# Minibinder substitutions at a surface of the RNA helicase RhlE

The binder covers a surface made of short helical segments, a bit of strand and several loops on the ATP-dependent RNA helicase RhlE from Chryseobacterium. The target sequence may represent a single domain of the enzyme, and the binder is a 91-residue minibinder. All structures and binding outcomes here are computational estimates, and none has been measured.

Target sequence: MSFKNLNLINPIIRAATEAGCPMPTELQIRVIPQILNGKDVLCCIPRGTERLTSFTMPVLQALKKNNPDHNDTRVLVLTSTKETAMEIEENFKIYTKYLPLSQLSVYEGISNGTQLSSLRRRLDVLIATPEKLMQLDDQRHISLSKIEVLIVDDVEILLKNNRDILKRLIGKLPVKRQNVLFSAVISQEVSTFADKIFDDGMEIKKTIAYSAVS

Starting binder: RRERPVLPAELVAENIVFRVVQRARRSGRDPDRITVDEIVDEVRRELGGRRSLSGYIEDDDDDDDDDDERLERFIQRVRRAFRRLLRRRRR

Folding the sequences together gives this model.
Amino acid sequence: MSFKNLNLINPIIRAATEAGCPMPTELQIRVIPQILNGKDVLCCIPRGTERLTSFTMPVLQALKKNNPDHNDTRVLVLTSTKETAMEIEENFKIYTKYLPLSQLSVYEGISNGTQLSSLRRRLDVLIATPEKLMQLDDQRHISLSKIEVLIVDDVEILLKNNRDILKRLIGKLPVKRQNVLFSAVISQEVSTFADKIFDDGMEIKKTIAYSAVS
Amino acid sequence: RRERPVLPAELVAENIVFRVVQRARRSGRDPDRITVDEIVDEVRRELGGRRSLSGYIEDDDDDDDDDDERLERFIQRVRRAFRRLLRRRRR
């Protein structure tokens, strides 16, 4: 099974090959089609490149396919730390190499001047830690009302440490959106959160993901 | 003063969705941009200052849940009804 058989476009496949990842993992074969089809997904995958690439590729393809307003930030990635936000941004940079799409991470400790300058430019994917994102929204430096895809990385950590801020941030998002959640563990807390977030028709759309095969 | 009749939860949820969508259209907004907070605000207007759905909206669930849990489930019902409405528009 190849990335082309998963219906990914050539600019993304070329970037994957150049990054040393020419073939999808068994997990990616299961998850990427679900995300491409706009389904809400809960994936249980340890943190690592396989997890990050599993949402990066299909999200970028969705953005490339139809974007009539090039100034909208349409994808939000929430994650738990500065270090994970930077790692996700780096992964997106690998896969946007041949695409006219941009990404930016924001987190505590980043200089306001640099951050604000970057936010004025076209931005397709915003990667954020919750407290910093709330700060930027409170200061009206960003608008969350145009987000079409929410990715929550490290769900279990965010629910433990940032539950109230996460709930408030979700309140600022459109009701109509795709939700993609990644967790290292499946707990009742994670499952309950997913059930609250996912579309009512979820007997069709909810997918529990798997450990990496290799 | 007479109490309002107890209403089916699905009927009330559909009425809330209709009002939110119509308000967005009248103001020139895209219904696809309606936020979760806007839905919660409309649910609270339906409550009319009450803190509980008990005795106001008929609910299929067991009564061992507290008022906050019932309210959250009703909000989820409204959000899901809203998503279903917008999905049909796009077909």
């Amino acid at each position: 099974m190849s990335f082309k058989n998963l219906n990914l476009i050539n600019p993304i496949i070329r970037a994957a090959t150049e990054a040393g990842c020419p073939m999808p993992t068994e997990l990616q074969i299961r998850v990427i089609p679900q995300i491409l089809n706009g389904k809400d997904v809960l994936c249980c995958i340890p943190r690592g490149t396989e997890r990050l690439t599993s949402f990066t590729m299909p999200v970028l393809q969705a953005l490339k396919k139809n974007n009539p307003d090039h100034n909208d930030t349409r994808v939000l990635v929430l994650t738990s730390t500065k270090e994970t936000a930077m790692e996700i941004e780096e992964n997106f940079k690998i896969y946007t190499k041949y695409l006219p799409l941009s990404q930016l991470s924001v987190y505590e400790g980043i200089s306001n001047g640099t951050q604000l300058s970057s936010l004025r430019r076209r931005l397709d994917v915003l990667i954020a830690t919750p407290e910093k994102l709330m700060q930027l929204d409170d200061q009206r430096h960003i608008s969350l009302s145009k987000i079409e895809v929410l990715i929550v990385d490290d769900v279990e950590i965010l629910l433990k440490n940032n539950r109230d801020i996460l709930k408030r941030l979700i309140g600022k998002l459109p009701v109509k959106r795709q939700n993609v959640l990644f967790s290292a563990v499946i707990s009742q807390e994670v499952s309950t959160f997913a059930d609250k977030i996912f579309d009512d028709g979820m007997e069709i759309k909810k997918t529990i993901a798997y450990s990496a095969v290799s | 003063r007479r109490e309002r009749p107890v209403l089916p939860a699905e009927l009330v949820a559909e009425n809330i969705v209709f009002r939110v969508v119509q308000r967005a259209r009248r103001s020139g907004r895209d219904p696809d941009r309606i936020t979760v907070d806007e839905i919660v605000d409309e649910v609270r207007r339906e409550l009319g200052g009450r803190r509980s759905l008990s005795g106001y909206i008929e609910d299929d669930d067991d009564d061992d849940d507290d008022d906050d849990e019932r309210l959250e489930r009703f909000i989820q019902r409204v959000r899901r009804a809203f998503r279903r409405l917008l999905r049909r528009r796009r077909r």

Each step makes one or two substitutions in the running best and is compared with it. The starting design, which is the first running best, cannot be placed on the target with confidence.

## Helices 2 and 3

After D37H in helix 2 and F82I in helix 3, the binder is predicted to bind more loosely. Neither version has a reliable pose, so no contact accounts for the difference, and both substitutions are dropped.

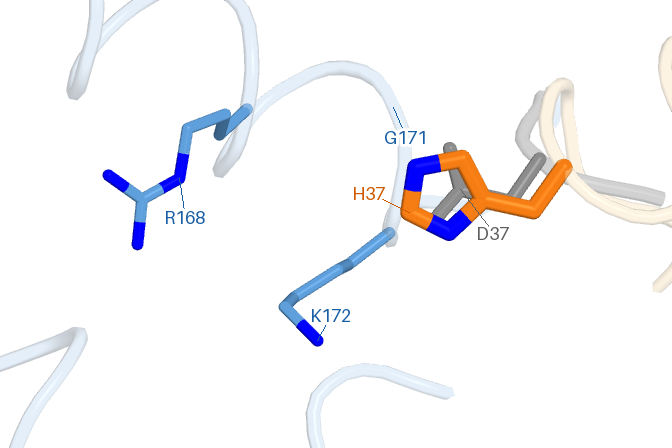
D37H near target R168, G171 and K172, with the old side chain in gray, the new one in orange and target residues in blue. Dashes in these pictures mark polar contacts in a single prediction; a bond that most other predictions lack is treated as absent in the text.

In silico, R83Y in helix 3 should leave affinity about the same. It trades a positive charge for an aromatic ring, but the binder's placement remains uncertain, so the step says little about what this position needs. R83 stays.

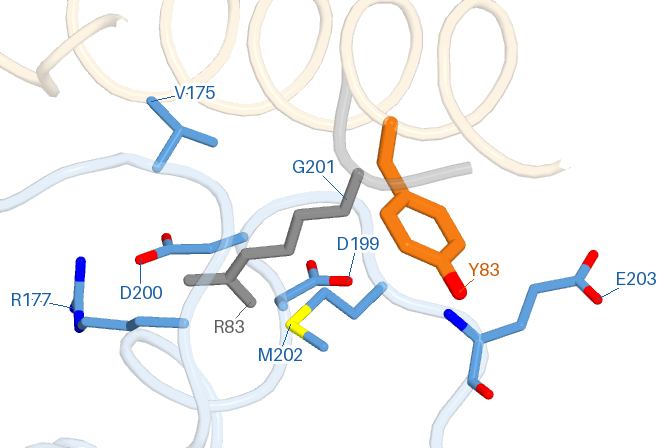
R83Y with target V175, R177 and D199 to E203.

Modeling suggests that F82W with L86V loosens binding. The pair enlarges one hydrophobic side chain of helix 3 and shrinks another. Again there is no dependable pose to interpret, and the starting design remains the running best.

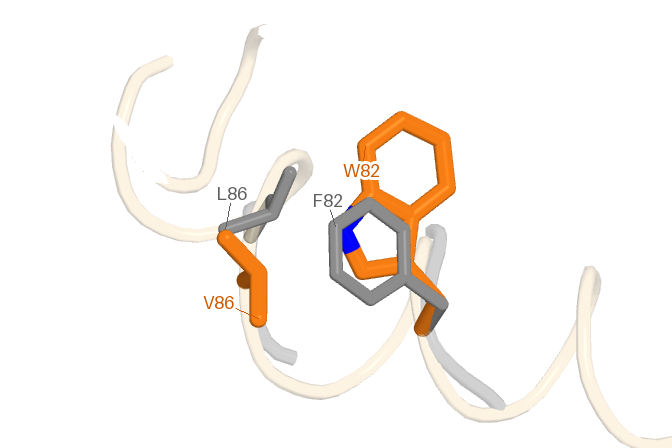
F82W and L86V, with the old binder laid onto the new pose and no target residue close enough to draw.

## The loop before helix 2 and the end of helix 3

R33Y in the loop and L86D in helix 3 together make predicted binding much stronger. The binder now takes a confident pose, in which Y33 lies against target K146 and D86 forms a salt bridge with target K176. Removing a positive charge near one lysine and adding a negative charge near another plausibly suits this basic patch, although the step does not separate the two effects. Both substitutions are carried forward.

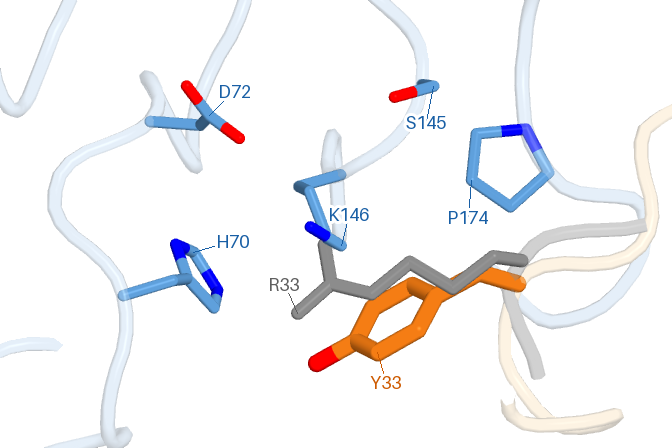
R33Y with target H70, D72, S145, K146 and P174.

The variant with Y33F and R83H is predicted to be a much looser binder than the running best. Beforehand, Y33 touches target K146, while R83 rests against target V175, K176 and D199 and forms a salt bridge with D199. Afterward, the pose can no longer be resolved with confidence. Histidine is shorter than arginine and mostly uncharged, and phenylalanine lacks tyrosine's hydroxyl, so either change could be responsible. Neither is kept.

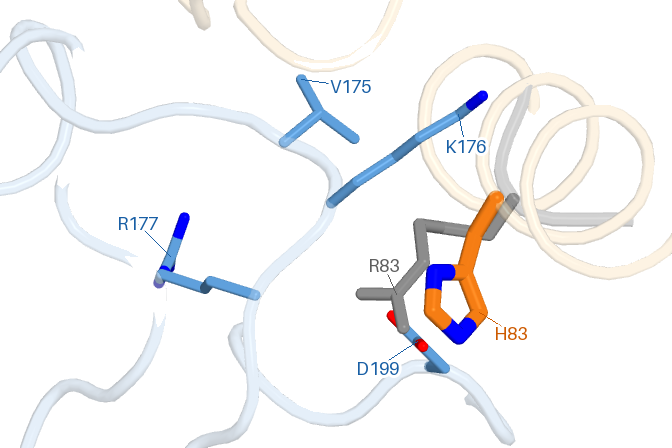
R83H with target V175, K176, R177 and D199, the variant laid onto the earlier design's pose.

For the Y33D variant, predicted affinity declines sharply. Aspartate keeps the contact with target K146 and even adds a salt bridge to it. The likely inference is that tyrosine's broad ring, which can lie along the aliphatic part of a lysine, is worth more here than an exposed charge pair. Y33 is retained.

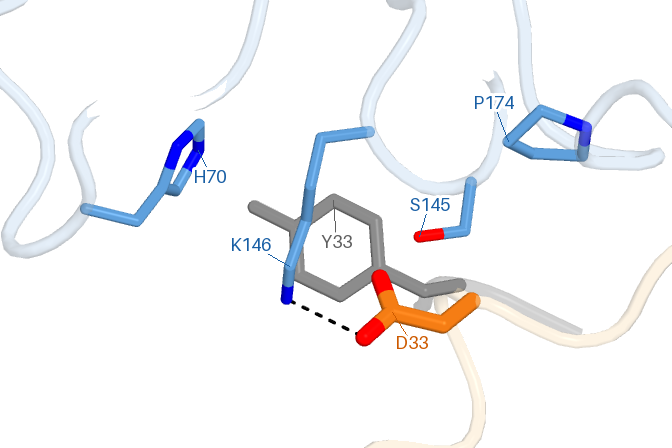
Y33D with target H70, S145, K146 and P174.

## The start of helix 2 and the middle of helix 3

After D37N and R79Q, the binder is predicted to bind more tightly. Like the aspartate it replaces, N37 touches target G171 and shares a backbone-to-backbone hydrogen bond with it. Its side-chain amide can also act as a donor, and it adds a hydrogen bond to the G171 backbone.

Q79 keeps the contact with target V175 and removes a positive charge that sat close to target R177, but gives up the arginine's hydrogen bonds to the backbone of target K196 and I197. Elsewhere, binder R80 loses its contact with target D199, and R83 loses its salt bridge to that residue. The new hydrogen bond and the reduced repulsion may outweigh these losses, though neither substitution is tested alone. Both are carried forward.

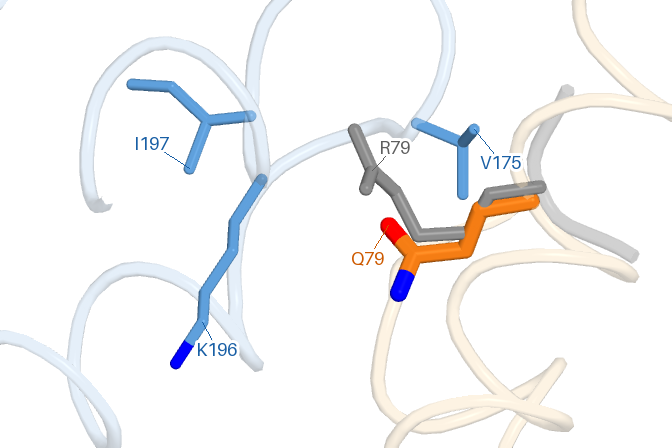
R79Q with target V175, K196 and I197.

In silico, Q76V in helix 3 should raise affinity for the target. Glutamine and valine both sit against target K196, and the compact, nonpolar valine may be a better match for the lysine's hydrocarbon stem. Binder R80 also gains a hydrogen bond to the backbone of target F198, so part of the benefit may be indirect. This variant becomes the running best.

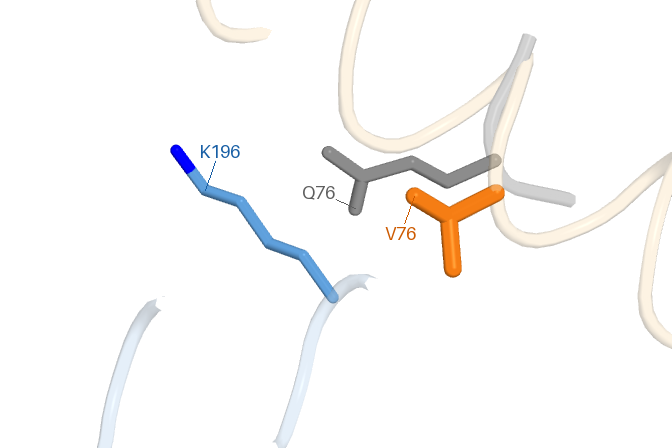
Q76V with target K196.

## Outlying loops and the face of helix 3

The modeled complex suggests that P8R with D59V does not appreciably change binding. Both positions lie in binder loops and make no persistent contact with the target before or after substitution, which fits the neutral outcome. The running best is unchanged.

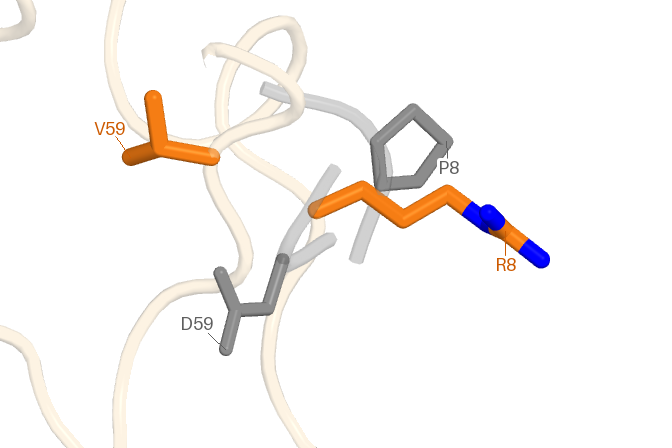
P8R and D59V, with no target residue near enough to be drawn.

E72D and F82Y, both in helix 3, leave predicted binding about the same. E72 lies against target K196 and forms a salt bridge with it, whereas the shorter D72 pairs with target K167 instead. Y82 keeps the phenylalanine's contact with target V175 and also reaches K176. Conserving the acid and the ring seems to be enough, although opposing effects could be canceling. The pair is not adopted.

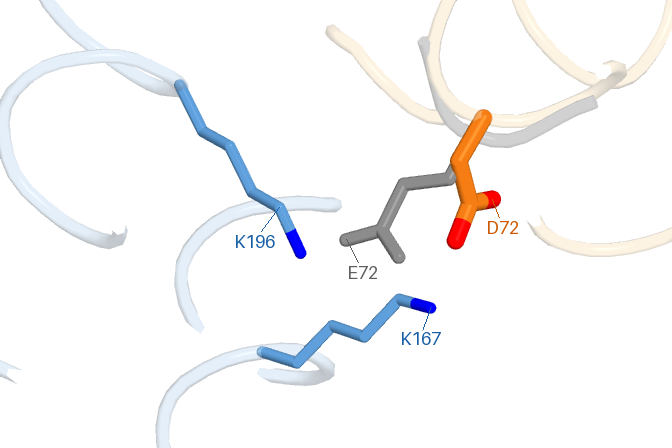
E72D with target K167 and K196.

With E72A and Q79F, the binder is expected to be far looser than the running best. Alanine gives up the contact and salt bridge with target K196, while F79 still touches target V175, as glutamine does. Nearby, binder R80 loses its hydrogen bonds to the backbone of target D195 and F198, and R83 loses its contact with V175. The missing acid, a bulky ring that displaces its neighbors, or both could explain the decline. Both substitutions are discarded.

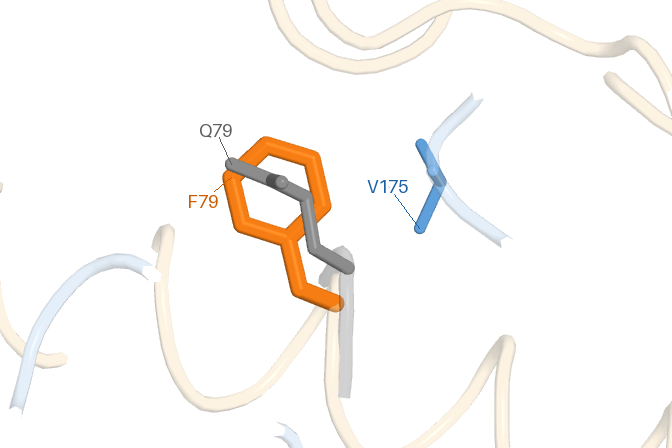
Q79F with target V175.

## Residues 32 to 37 and their neighbors on helix 3

For the variant combining Y33D and N37D, predicted affinity declines. D33 again touches target K146 and forms a salt bridge with it. D37 keeps its contact and main-chain pairing with target G171 but loses the asparagine's additional hydrogen bond. Because Y33D alone was unfavorable in an earlier background, this step cannot establish a separate cost for N37D. Y33 and N37 stay.

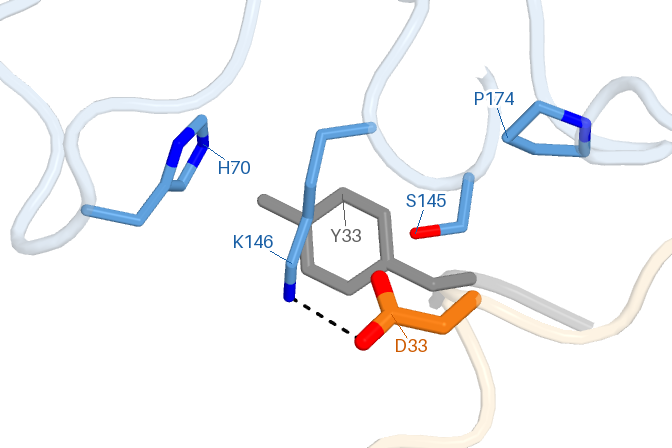
Y33D with target H70, S145, K146 and P174.

After D32E in the loop and R83Q in helix 3, the binder is expected to bind more loosely. E32 preserves the salt bridge with target K176 and adds close contact with it. Q83 still touches target V175 and D199, but loses the salt bridge that R83 makes by now with target D40, along with its hydrogen bond to the V175 backbone. These losses seem the likelier cause, even though a like-charge approach to target R177 also disappears. The two substitutions are not separated, and neither is kept.

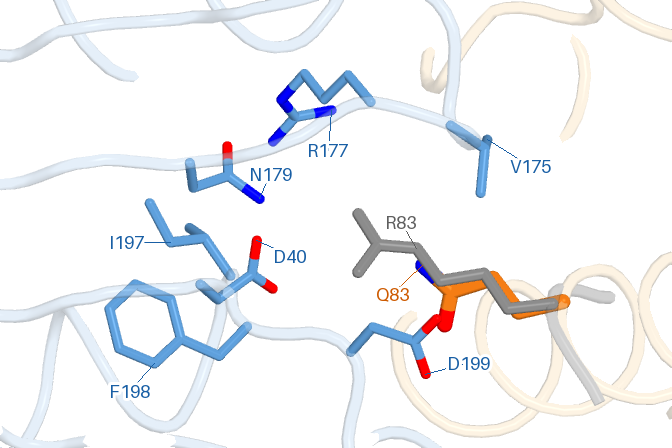
R83Q with target D40, V175, R177, N179 and I197 to D199.

In silico, the loop substitution I34V should not noticeably alter affinity. Either residue forms a backbone-to-backbone hydrogen bond with target V175, an interaction that should depend little on one methyl group in the side chain. I34 remains.

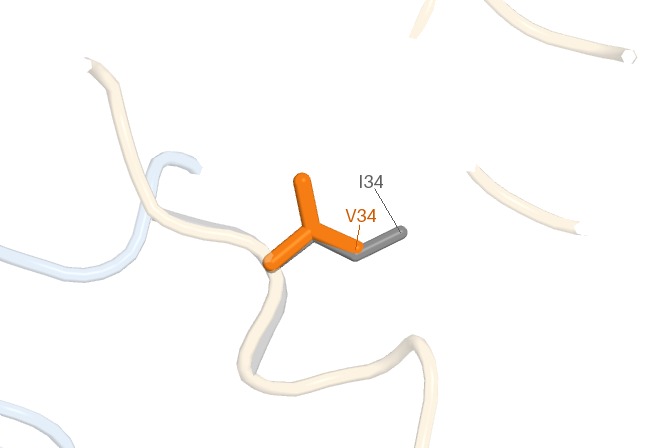
I34V, with no target residue close enough to draw.

The modeled complex suggests that T35Y with R87L loosens binding. T35 fits against target K172 and L173, whereas the larger tyrosine only grazes the stretch from G171 to V175. In helix 3, R87 forms a salt bridge with target D199 and touches G201 and M202, while leucine makes no lasting contact. Binder V36 gains a contact with target I170, apparently too little to compensate. Either substitution could carry the cost, and both are dropped.

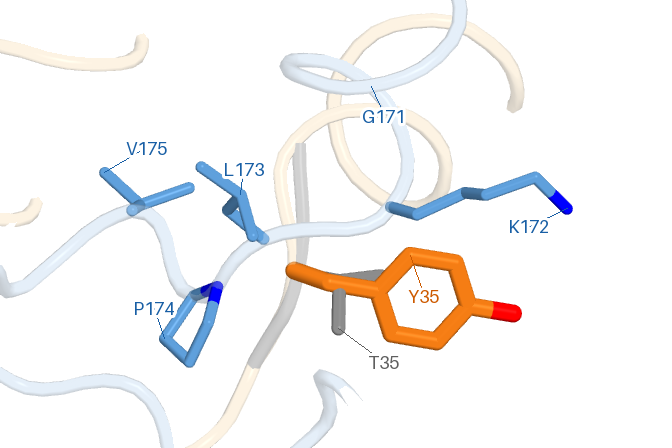
T35Y with target G171, K172, L173, P174 and V175.

D68E in helix 3 leaves predicted binding essentially as it is. The charge is conserved, and neither side chain consistently reaches the target. The substitution is not adopted.

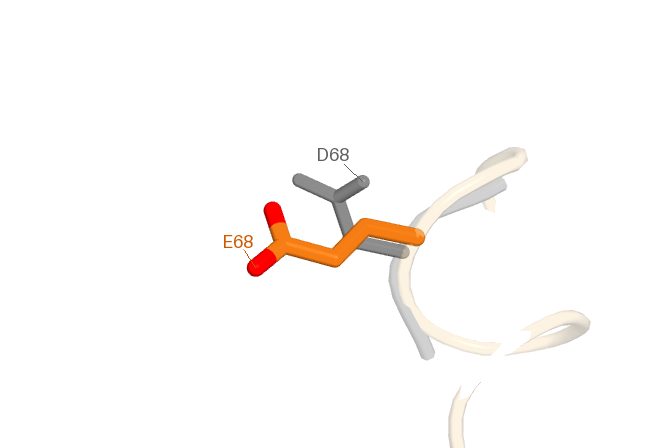
D68E, with no target residue within drawing distance.

## The complete interface

The best design overall is the one reached with Q76V, and it carries R33Y, D37N, Q76V, R79Q and L86D. It has a confident modeled interface and is predicted to bind far better than the starting design.

Final binder: RRERPVLPAELVAENIVFRVVQRARRSGRDPDYITVNEIVDEVRRELGGRRSLSGYIEDDDDDDDDDDERLERFIVRVQRAFRRLDRRRRR

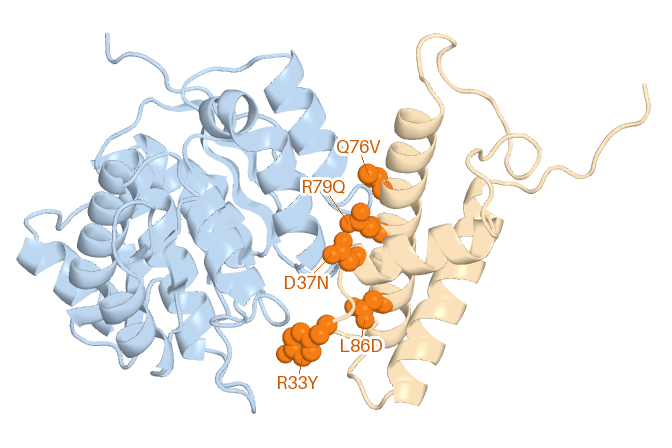
The whole final complex, with the target in pale blue, the binder in pale orange and side chains that differ from the start as orange spheres.

The predictions favor a binder that pairs its main chain with the target's G171 to V175 segment, as binder I34, V36 and N37 do. Around that pairing, they favor tyrosine at 33 against target K146, a compact residue such as threonine at 35, and possibly an amide at 37.

The target's other lysines appear to accept both charge pairing and nonpolar contact. Binder D32 and D86 meet K176, while E72 and V76 meet K196, and an aspartate at 72 seems tolerable. Target V175 is covered by binder V36, Q79, F82 and R83, with a neutral polar residue favored at 79 and an aromatic ring retained at 82. Arginines complete the interface: binder R80 bonds to the backbone of target D195 and F198, R83 pairs with D40, and R87 pairs with D199.

The clearest substitution to avoid is aspartate at 33, despite its salt bridge. Paired substitutions also argue, less directly, against removing the acid at 72, placing bulky rings at 35 or 79, and replacing R83 or R87 in the established pose. The changes tried at 8, 59 and 68, which make no lasting contact with the target, offer no predicted gain.